# Mutations in a nanobody directed at a putative Fe-S-cluster oxidoreductase

A tyrosine near the C-terminus, flanked by helical leucines and isoleucines, marked the site studied on this putative Fe-S-cluster oxidoreductase from Archaeoglobales. Acidic loops lay alongside. All structures and binding effects described here were inferred by computation, and none was observed experimentally.

Target sequence: MRIDCRIDGEFCGKCCYETEMPLSKSDIERITSLGYNESEFAVEVNGVKQLRNVDGRCFFLEDNICTIYPYRPEGCRIYPFIYDEERDRIIVDEICPKKDEIERSISHEEIKKIFNRLIRLIKEIYG

Starting nanobody: QVQLVESGGGLVQPGGSLRLSCVASGFTLSYYDMNWFRQAPGKEREFVAGVDWSGSSTYYADSVKGRFTVSRDDAKNTVYLQMNSLKPEDTGVYYCKRDQSRFQKPLWGQGTQVTVSS

Predicted structure:
Amino acid sequence: MRIDCRIDGEFCGKCCYETEMPLSKSDIERITSLGYNESEFAVEVNGVKQLRNVDGRCFFLEDNICTIYPYRPEGCRIYPFIYDEERDRIIVDEICPKKDEIERSISHEEIKKIFNRLIRLIKEIYG
Amino acid sequence: QVQLVESGGGLVQPGGSLRLSCVASGFTLSYYDMNWFRQAPGKEREFVAGVDWSGSSTYYADSVKGRFTVSRDDAKNTVYLQMNSLKPEDTGVYYCKRDQSRFQKPLWGQGTQVTVSS
């Protein structure tokens, strides 16, 4: 499923404000291969690397657009899907303005792929 | 498996004290901000107290400031709520909550009953 993150013809950038997006080692390697230094875009918080904010917004957010969109962290690729541990399933984040649209259109096969990606990412970052 | 379990509730007289515990299982507490909420019969859950992942920032609802203290012991995977000078209006079911993260829906405990009456 392809999620259209546009509102009124412009990209929504809401998930990129006050972001606390954790980064895997693969994420960091992919972004550094574009020519960035890790210290520019990442900070360490309680043993976990995460995207750095500048003035309350993701380092890579310019004019409501992610400047590294094709290379963005895995968590950013999976968002707005999050893990519901009580029910052992993924759900769409309540704050996503496209929640109802996404839930109506996503197939079971897409859900299974996203679930596996998210579980793998959680394990890679938190162990 | 993954869960939060509250304990330490009970019946207490006005002016008394209780210490609630919230034990986390199946995940490492130190990565997460943690909160206490309460719910009186017929009312919505309301925020009581919170502590950030580092333990350096705490915050409280106005109705409990100066009487309640939230803390965490990440080595024991446990959050505490010390409740002093209890009042009848503190009566309710107290819930521990792990805040939503970028990857995970909020997690709620099952609650522990606190009853303040003479």

Both chains are numbered sequentially, without an antibody numbering scheme. Every mutation was in the nanobody, and each mutant was compared with the reference, the best design up to that point.

## Isoleucine in place of Arg98, tyrosine in place of Phe103

In CDR3, Arg98 formed a salt bridge with the target's Glu85, while Phe103 sat among its Met21, Pro22, Leu118, Leu121, Ile122, Ile125 and Tyr126. The mutant scored far below the starting design and had no reliable pose. Losing the charge pair or forcing a hydroxyl into a nonpolar pocket could each explain this.

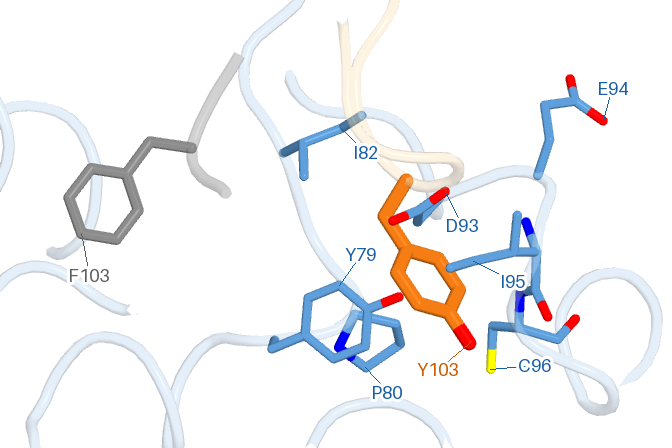
Tyrosine (orange) in place of Phe103 (gray), overlaid on the earlier pose, with target residues including Tyr79, Ile82 and Asp93 in blue. Here and below, any dashes link polar atoms that lie close in one sampled model; the text counts only contacts that most of the models share.

## Glycine in place of Phe103, valine in place of Leu107

Phe103 filled the hydrophobic pocket, and Leu107, later in CDR3, rested against the target's Glu86. Predicted binding was much worse, with no dependable placement. Glycine would have emptied the pocket, although valine may also have contributed.

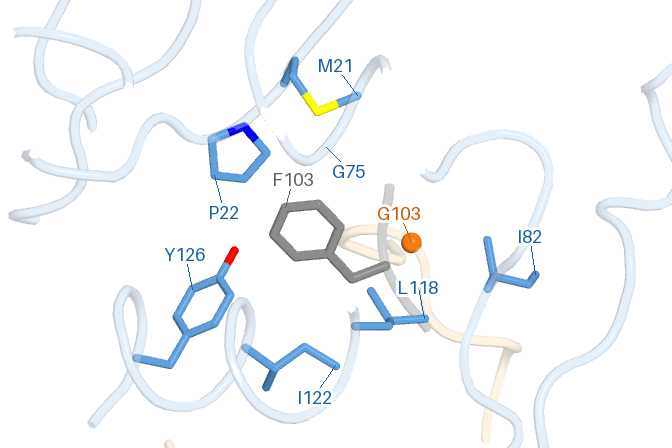
Glycine in place of Phe103, overlaid on the earlier pose, with target Met21, Leu118, Ile122 and Tyr126.

## Histidine in place of Asp33, glutamine in place of Arg102

Asp33 in CDR1 had no consistent contact. Arg102 in CDR3 hydrogen-bonded to the backbone of the target's Cys15 and lay against Thr19, Met21 and Pro22. This mutant was predicted to bind better and became the reference. His33 hydrogen-bonded to the target's Glu20, and Gln102 packed against Glu20, Met21 and Pro22. Exchanging an acid for a hydrogen-bond donor near a glutamate plausibly helped.

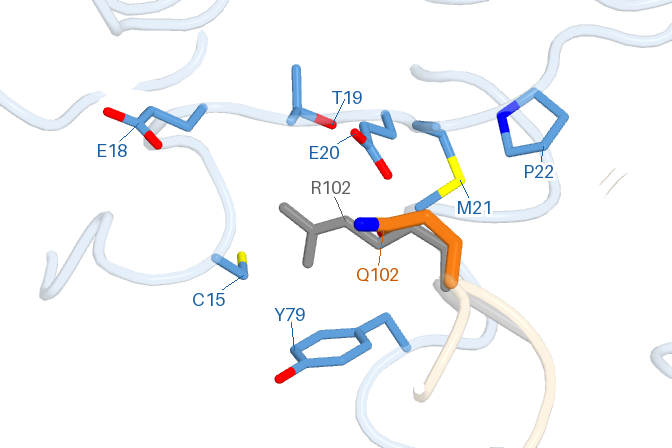
Glutamine in place of Arg102, with target Cys15, Glu20, Met21 and Pro22.

## Alanine in place of Gln102, isoleucine in place of Leu107

Gln102 lay along target residues 20 to 22, and Leu107 touched Glu86. The mutant scored above the reference, so both mutations were kept. Ala102 still reached Met21 and Pro22, and Ile107 still met Glu86, while the nanobody's Lys105 lost its salt bridge to the target's Asp84. A methyl group apparently sufficed at 102, but the contacts did not explain the gain.

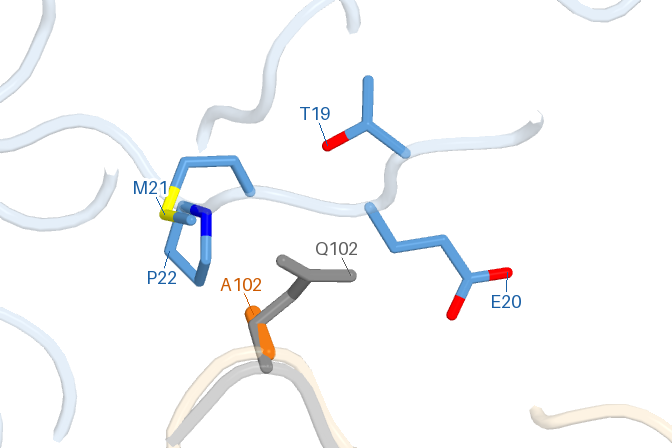
Alanine in place of Gln102, with target Glu20, Met21 and Pro22.

## Leucine in place of Gln104, serine in place of Pro106

Within CDR3, Gln104 hydrogen-bonded to the target's Glu85, and Pro106 grazed Glu86. Predicted binding improved, and this mutant became the reference. Leu104 gave up the hydrogen bond but packed against both Tyr83 and Glu85; Ser106 stayed peripheral. Nonpolar contact with the target's tyrosine may have outweighed the lost bond.

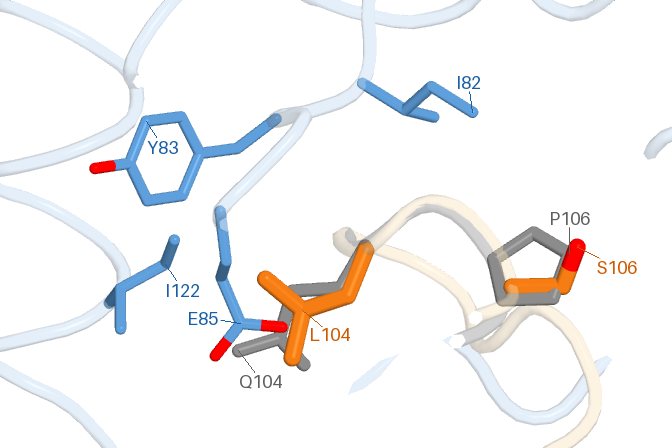
Leucine in place of Gln104 and serine in place of Pro106, with target Tyr83 and Glu85.

## Valine in place of both Leu104 and Ile107

Leu104 covered the target's Tyr83 and Glu85, and Ile107 its Glu86. The mutant fell far below the reference and could not be placed with confidence. Valine may have been too short at either position.

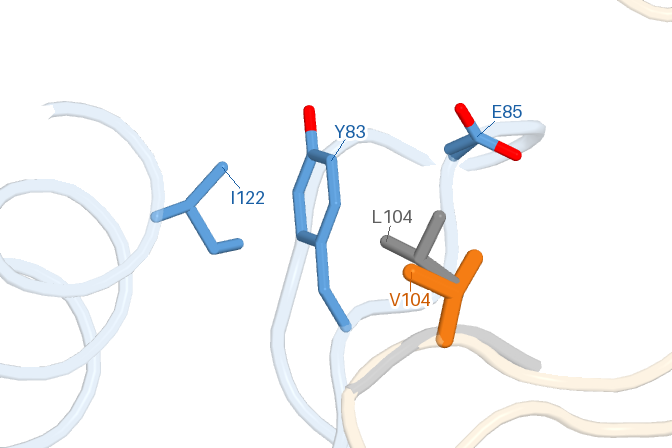
Valine in place of Leu104, with target Tyr83, Glu85 and Ile122.

## Phenylalanine in place of Tyr32, serine in place of Trp53, methionine in place of Phe103

Tyr32 in CDR1 made no steady contact, Trp53 in CDR2 leaned on the target's Val45 and Asn46, and Phe103 occupied the pocket. Together the mutations scored above the reference, and all were carried forward. Met103 lost contact with Met21 but kept the helical contacts and the backbone hydrogen bond to the target's Tyr83. Ser53 made a backbone hydrogen bond with Asn46, and Phe32 remained unengaged. Flexible methionine may have fitted the pocket well, though its effect was not isolated.

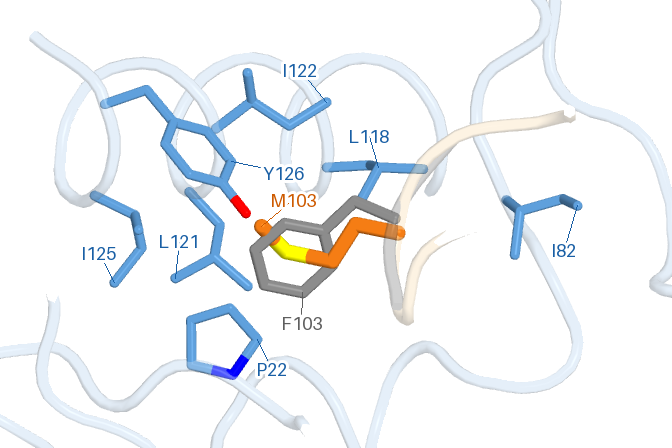
Methionine in place of Phe103, with target Leu118, Leu121, Ile122, Ile125 and Tyr126.

## Phenylalanine in place of Tyr31, glycine in place of Ala102

Tyr31 in CDR1 packed against the target's Val48 and Tyr126, and Ala102 against Met21. The mutant was predicted to bind worse. Phe31 preserved both contacts, whereas Gly102 only brushed the surface, suggesting that the missing methyl group or a looser loop was responsible.

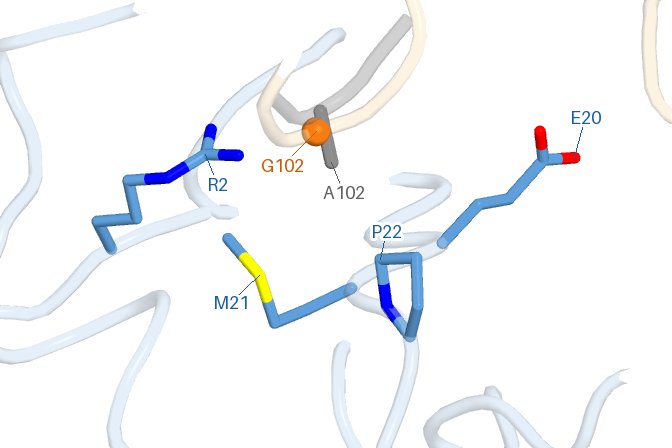
Glycine in place of Ala102, with target Glu20, Met21 and Pro22.

## Tryptophan in place of Ser53, arginine in place of Ala102

Ser53 bonded to the target's Asn46, and Ala102 touched Met21. Restoring the two starting residues scored below the reference. Yet Trp53 added contacts with Val45 and Gln50, and Arg102 bonded to the backbones of Cys15 and Tyr17. These contacts may not have repaid the cost of immobilizing larger side chains.

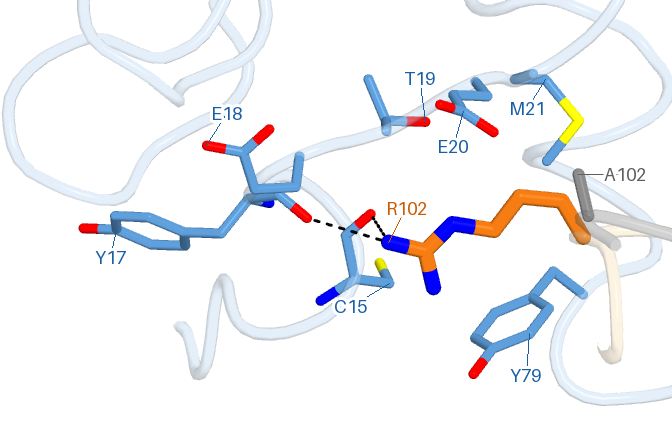
Arginine in place of Ala102, with target Cys15, Tyr17 and Met21.

## Serine in place of Gln100, arginine in place of Met103, leucine in place of Ile107

Gln100 in CDR3 touched the target's Ile82 and hydrogen-bonded to Asp93; Met103 held the pocket, and Ile107 met Glu86. The mutant was predicted to bind far worse, and its pose was uncertain. Burying a charge at 103 was the likeliest cause, perhaps compounded by serine's short reach.

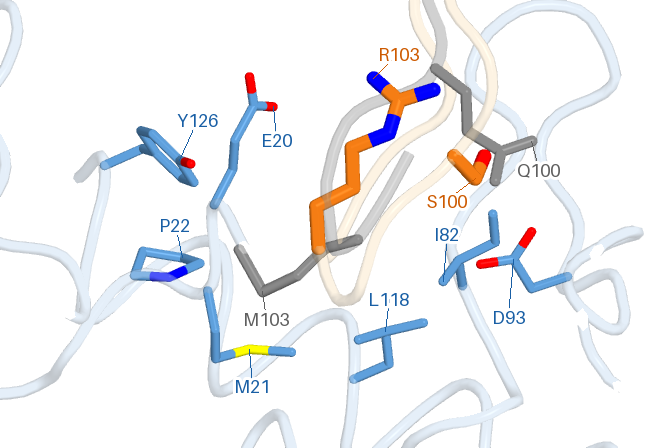
Arginine in place of Met103 and serine in place of Gln100, with target Ile82, Asp93, Leu118 and Tyr126.

## Threonine in place of Arg98, arginine in place of Ser106

Arg98 paired with the target's Glu85, while Ser106 scarcely reached Glu86. The score dropped far below the reference, and no convincing pose emerged. An arginine at 106 apparently could not substitute for the salt bridge from 98.

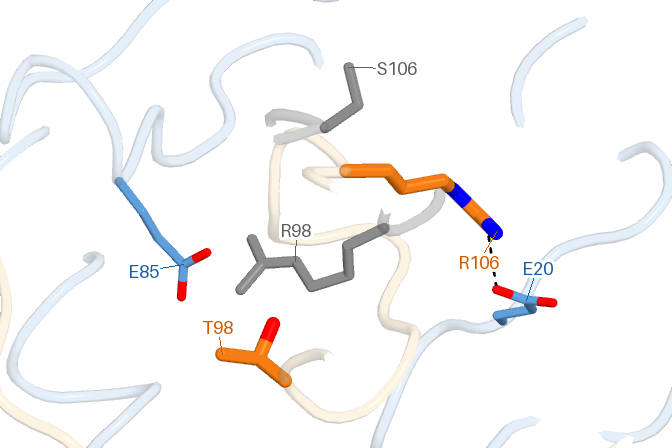
Arginine in place of Ser106 and threonine in place of Arg98, with target Glu20 and Glu85.

## Glycine in place of Ala102, phenylalanine in place of Leu104

Ala102 rested on the target's Met21, and Leu104 on Tyr83 and Glu85. Predicted binding worsened. Phe104 extended to Ile122 and Tyr126, but Gly102 again made only glancing contact. Glycine, common to two lower-scoring mutants, was the more probable liability.

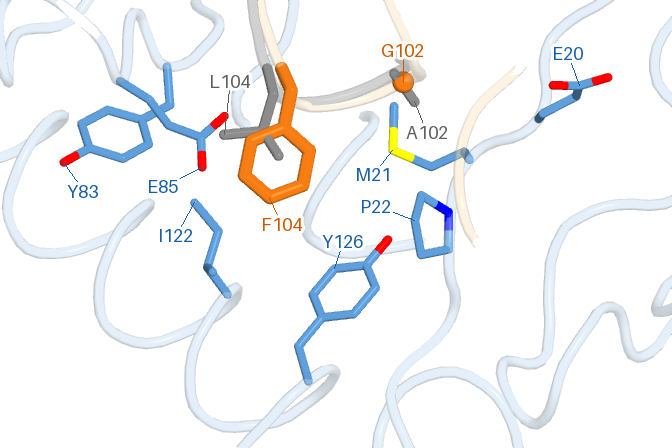
Phenylalanine in place of Leu104 and glycine in place of Ala102, with target Met21, Tyr83, Ile122 and Tyr126.

## Alanine in place of Ser53, histidine in place of Arg98

Ser53 made its backbone hydrogen bond with the target's Asn46, and Arg98 its salt bridge with Glu85. The mutant scored far below the reference, without a trustworthy pose. Histidine, shorter and mostly neutral, probably failed to sustain the bridge. Every replacement of Arg98 fared similarly, although none was tested alone.

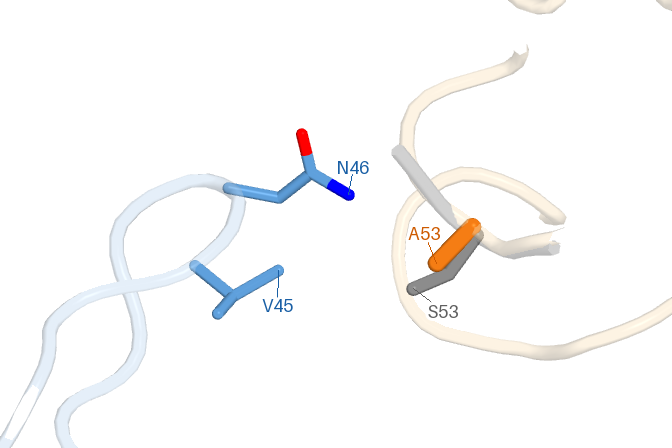
Alanine in place of Ser53, overlaid on the earlier pose, with target Val45 and Asn46.

## Phenylalanine in place of Tyr31, serine in place of Gln100, arginine in place of Met103

Tyr31 contacted the target's Val48 and Tyr126, Gln100 its Ile82 and Asp93, and Met103 the pocket. Binding was predicted to be much worse, and the pose was unresolved. Ser100 and Arg103 had now scored poorly together twice, pointing to that pair without separating its members.

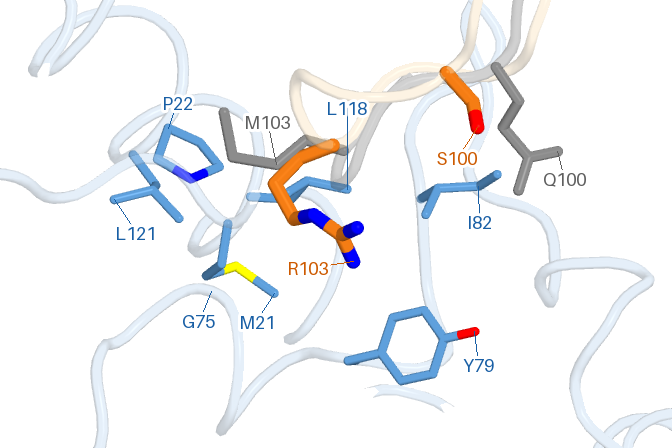
Arginine in place of Met103 and serine in place of Gln100, with target Met21, Ile82, Leu118 and Leu121.

## Glutamine in place of His33, histidine in place of Ser54, arginine in place of Lys105

His33 bonded to the target's Glu20, and Ser54 in CDR2 skimmed Asn46. Lys105 in CDR3 paired backbones with Tyr83 and packed against Asp84 and Ile91, near the like-charged Arg87. The mutant scored below the reference. Arg105 gained a salt bridge to Asp84 and His54 stayed marginal, but Gln33 lost Glu20, which was probably the greater cost.

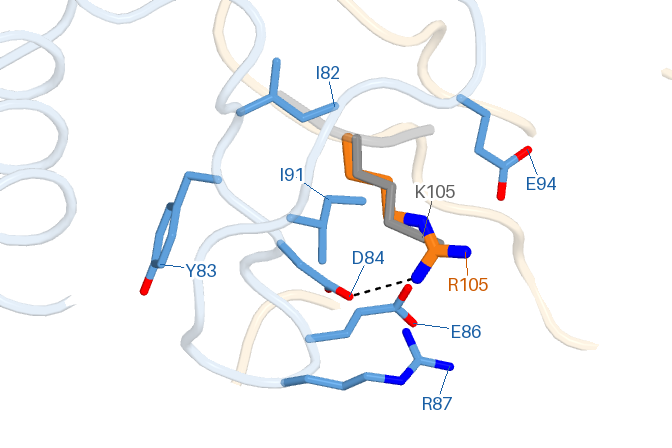
Arginine in place of Lys105, with target Tyr83, Asp84, Arg87 and Ile91.

## What the predictions favored

The best design carried Phe32, His33, Ser53, Ala102, Met103, Leu104, Ser106 and Ile107. It was predicted to bind far better than the starting nanobody, with a confidently modelled interface.

Final nanobody: QVQLVESGGGLVQPGGSLRLSCVASGFTLSYFHMNWFRQAPGKEREFVAGVDSSGSSTYYADSVKGRFTVSRDDAKNTVYLQMNSLKPEDTGVYYCKRDQSAMLKSIWGQGTQVTVSS

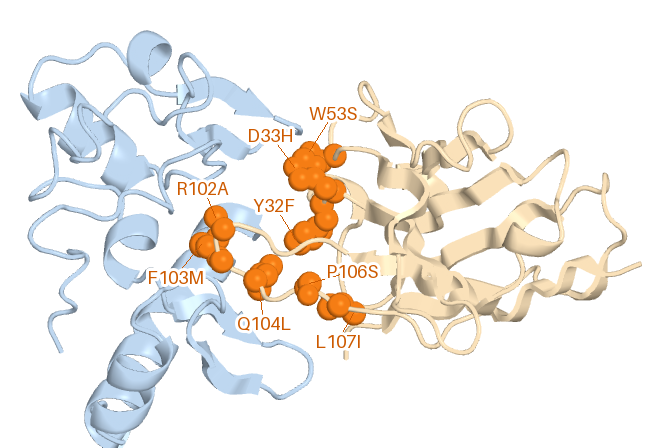
The final complex, with the target in pale blue, the nanobody in pale orange and the mutated side chains as orange spheres.

The predictions favored an interface built on CDR3, with a sizeable nonpolar residue at 103, methionine in the best design, filling the target's helical pocket. Backbone hydrogen bonds from 103 and 105 secured the target's Tyr83. Around this core, they favored Arg98 opposite Glu85, Gln100 reaching Asp93, His33 bonding to Glu20, a small Ala102 against Met21, and Leu104 over Tyr83. An aromatic residue at 31 and a serine at 53 completed the edge near the target's Val48 and Asn46.

Because mutations always came in combination, the cautions remained inferences. The predictions argued against replacing Arg98, against glycine, tyrosine or arginine at 103, against glycine or arginine at 102, and against shortening 100, 104 or 107.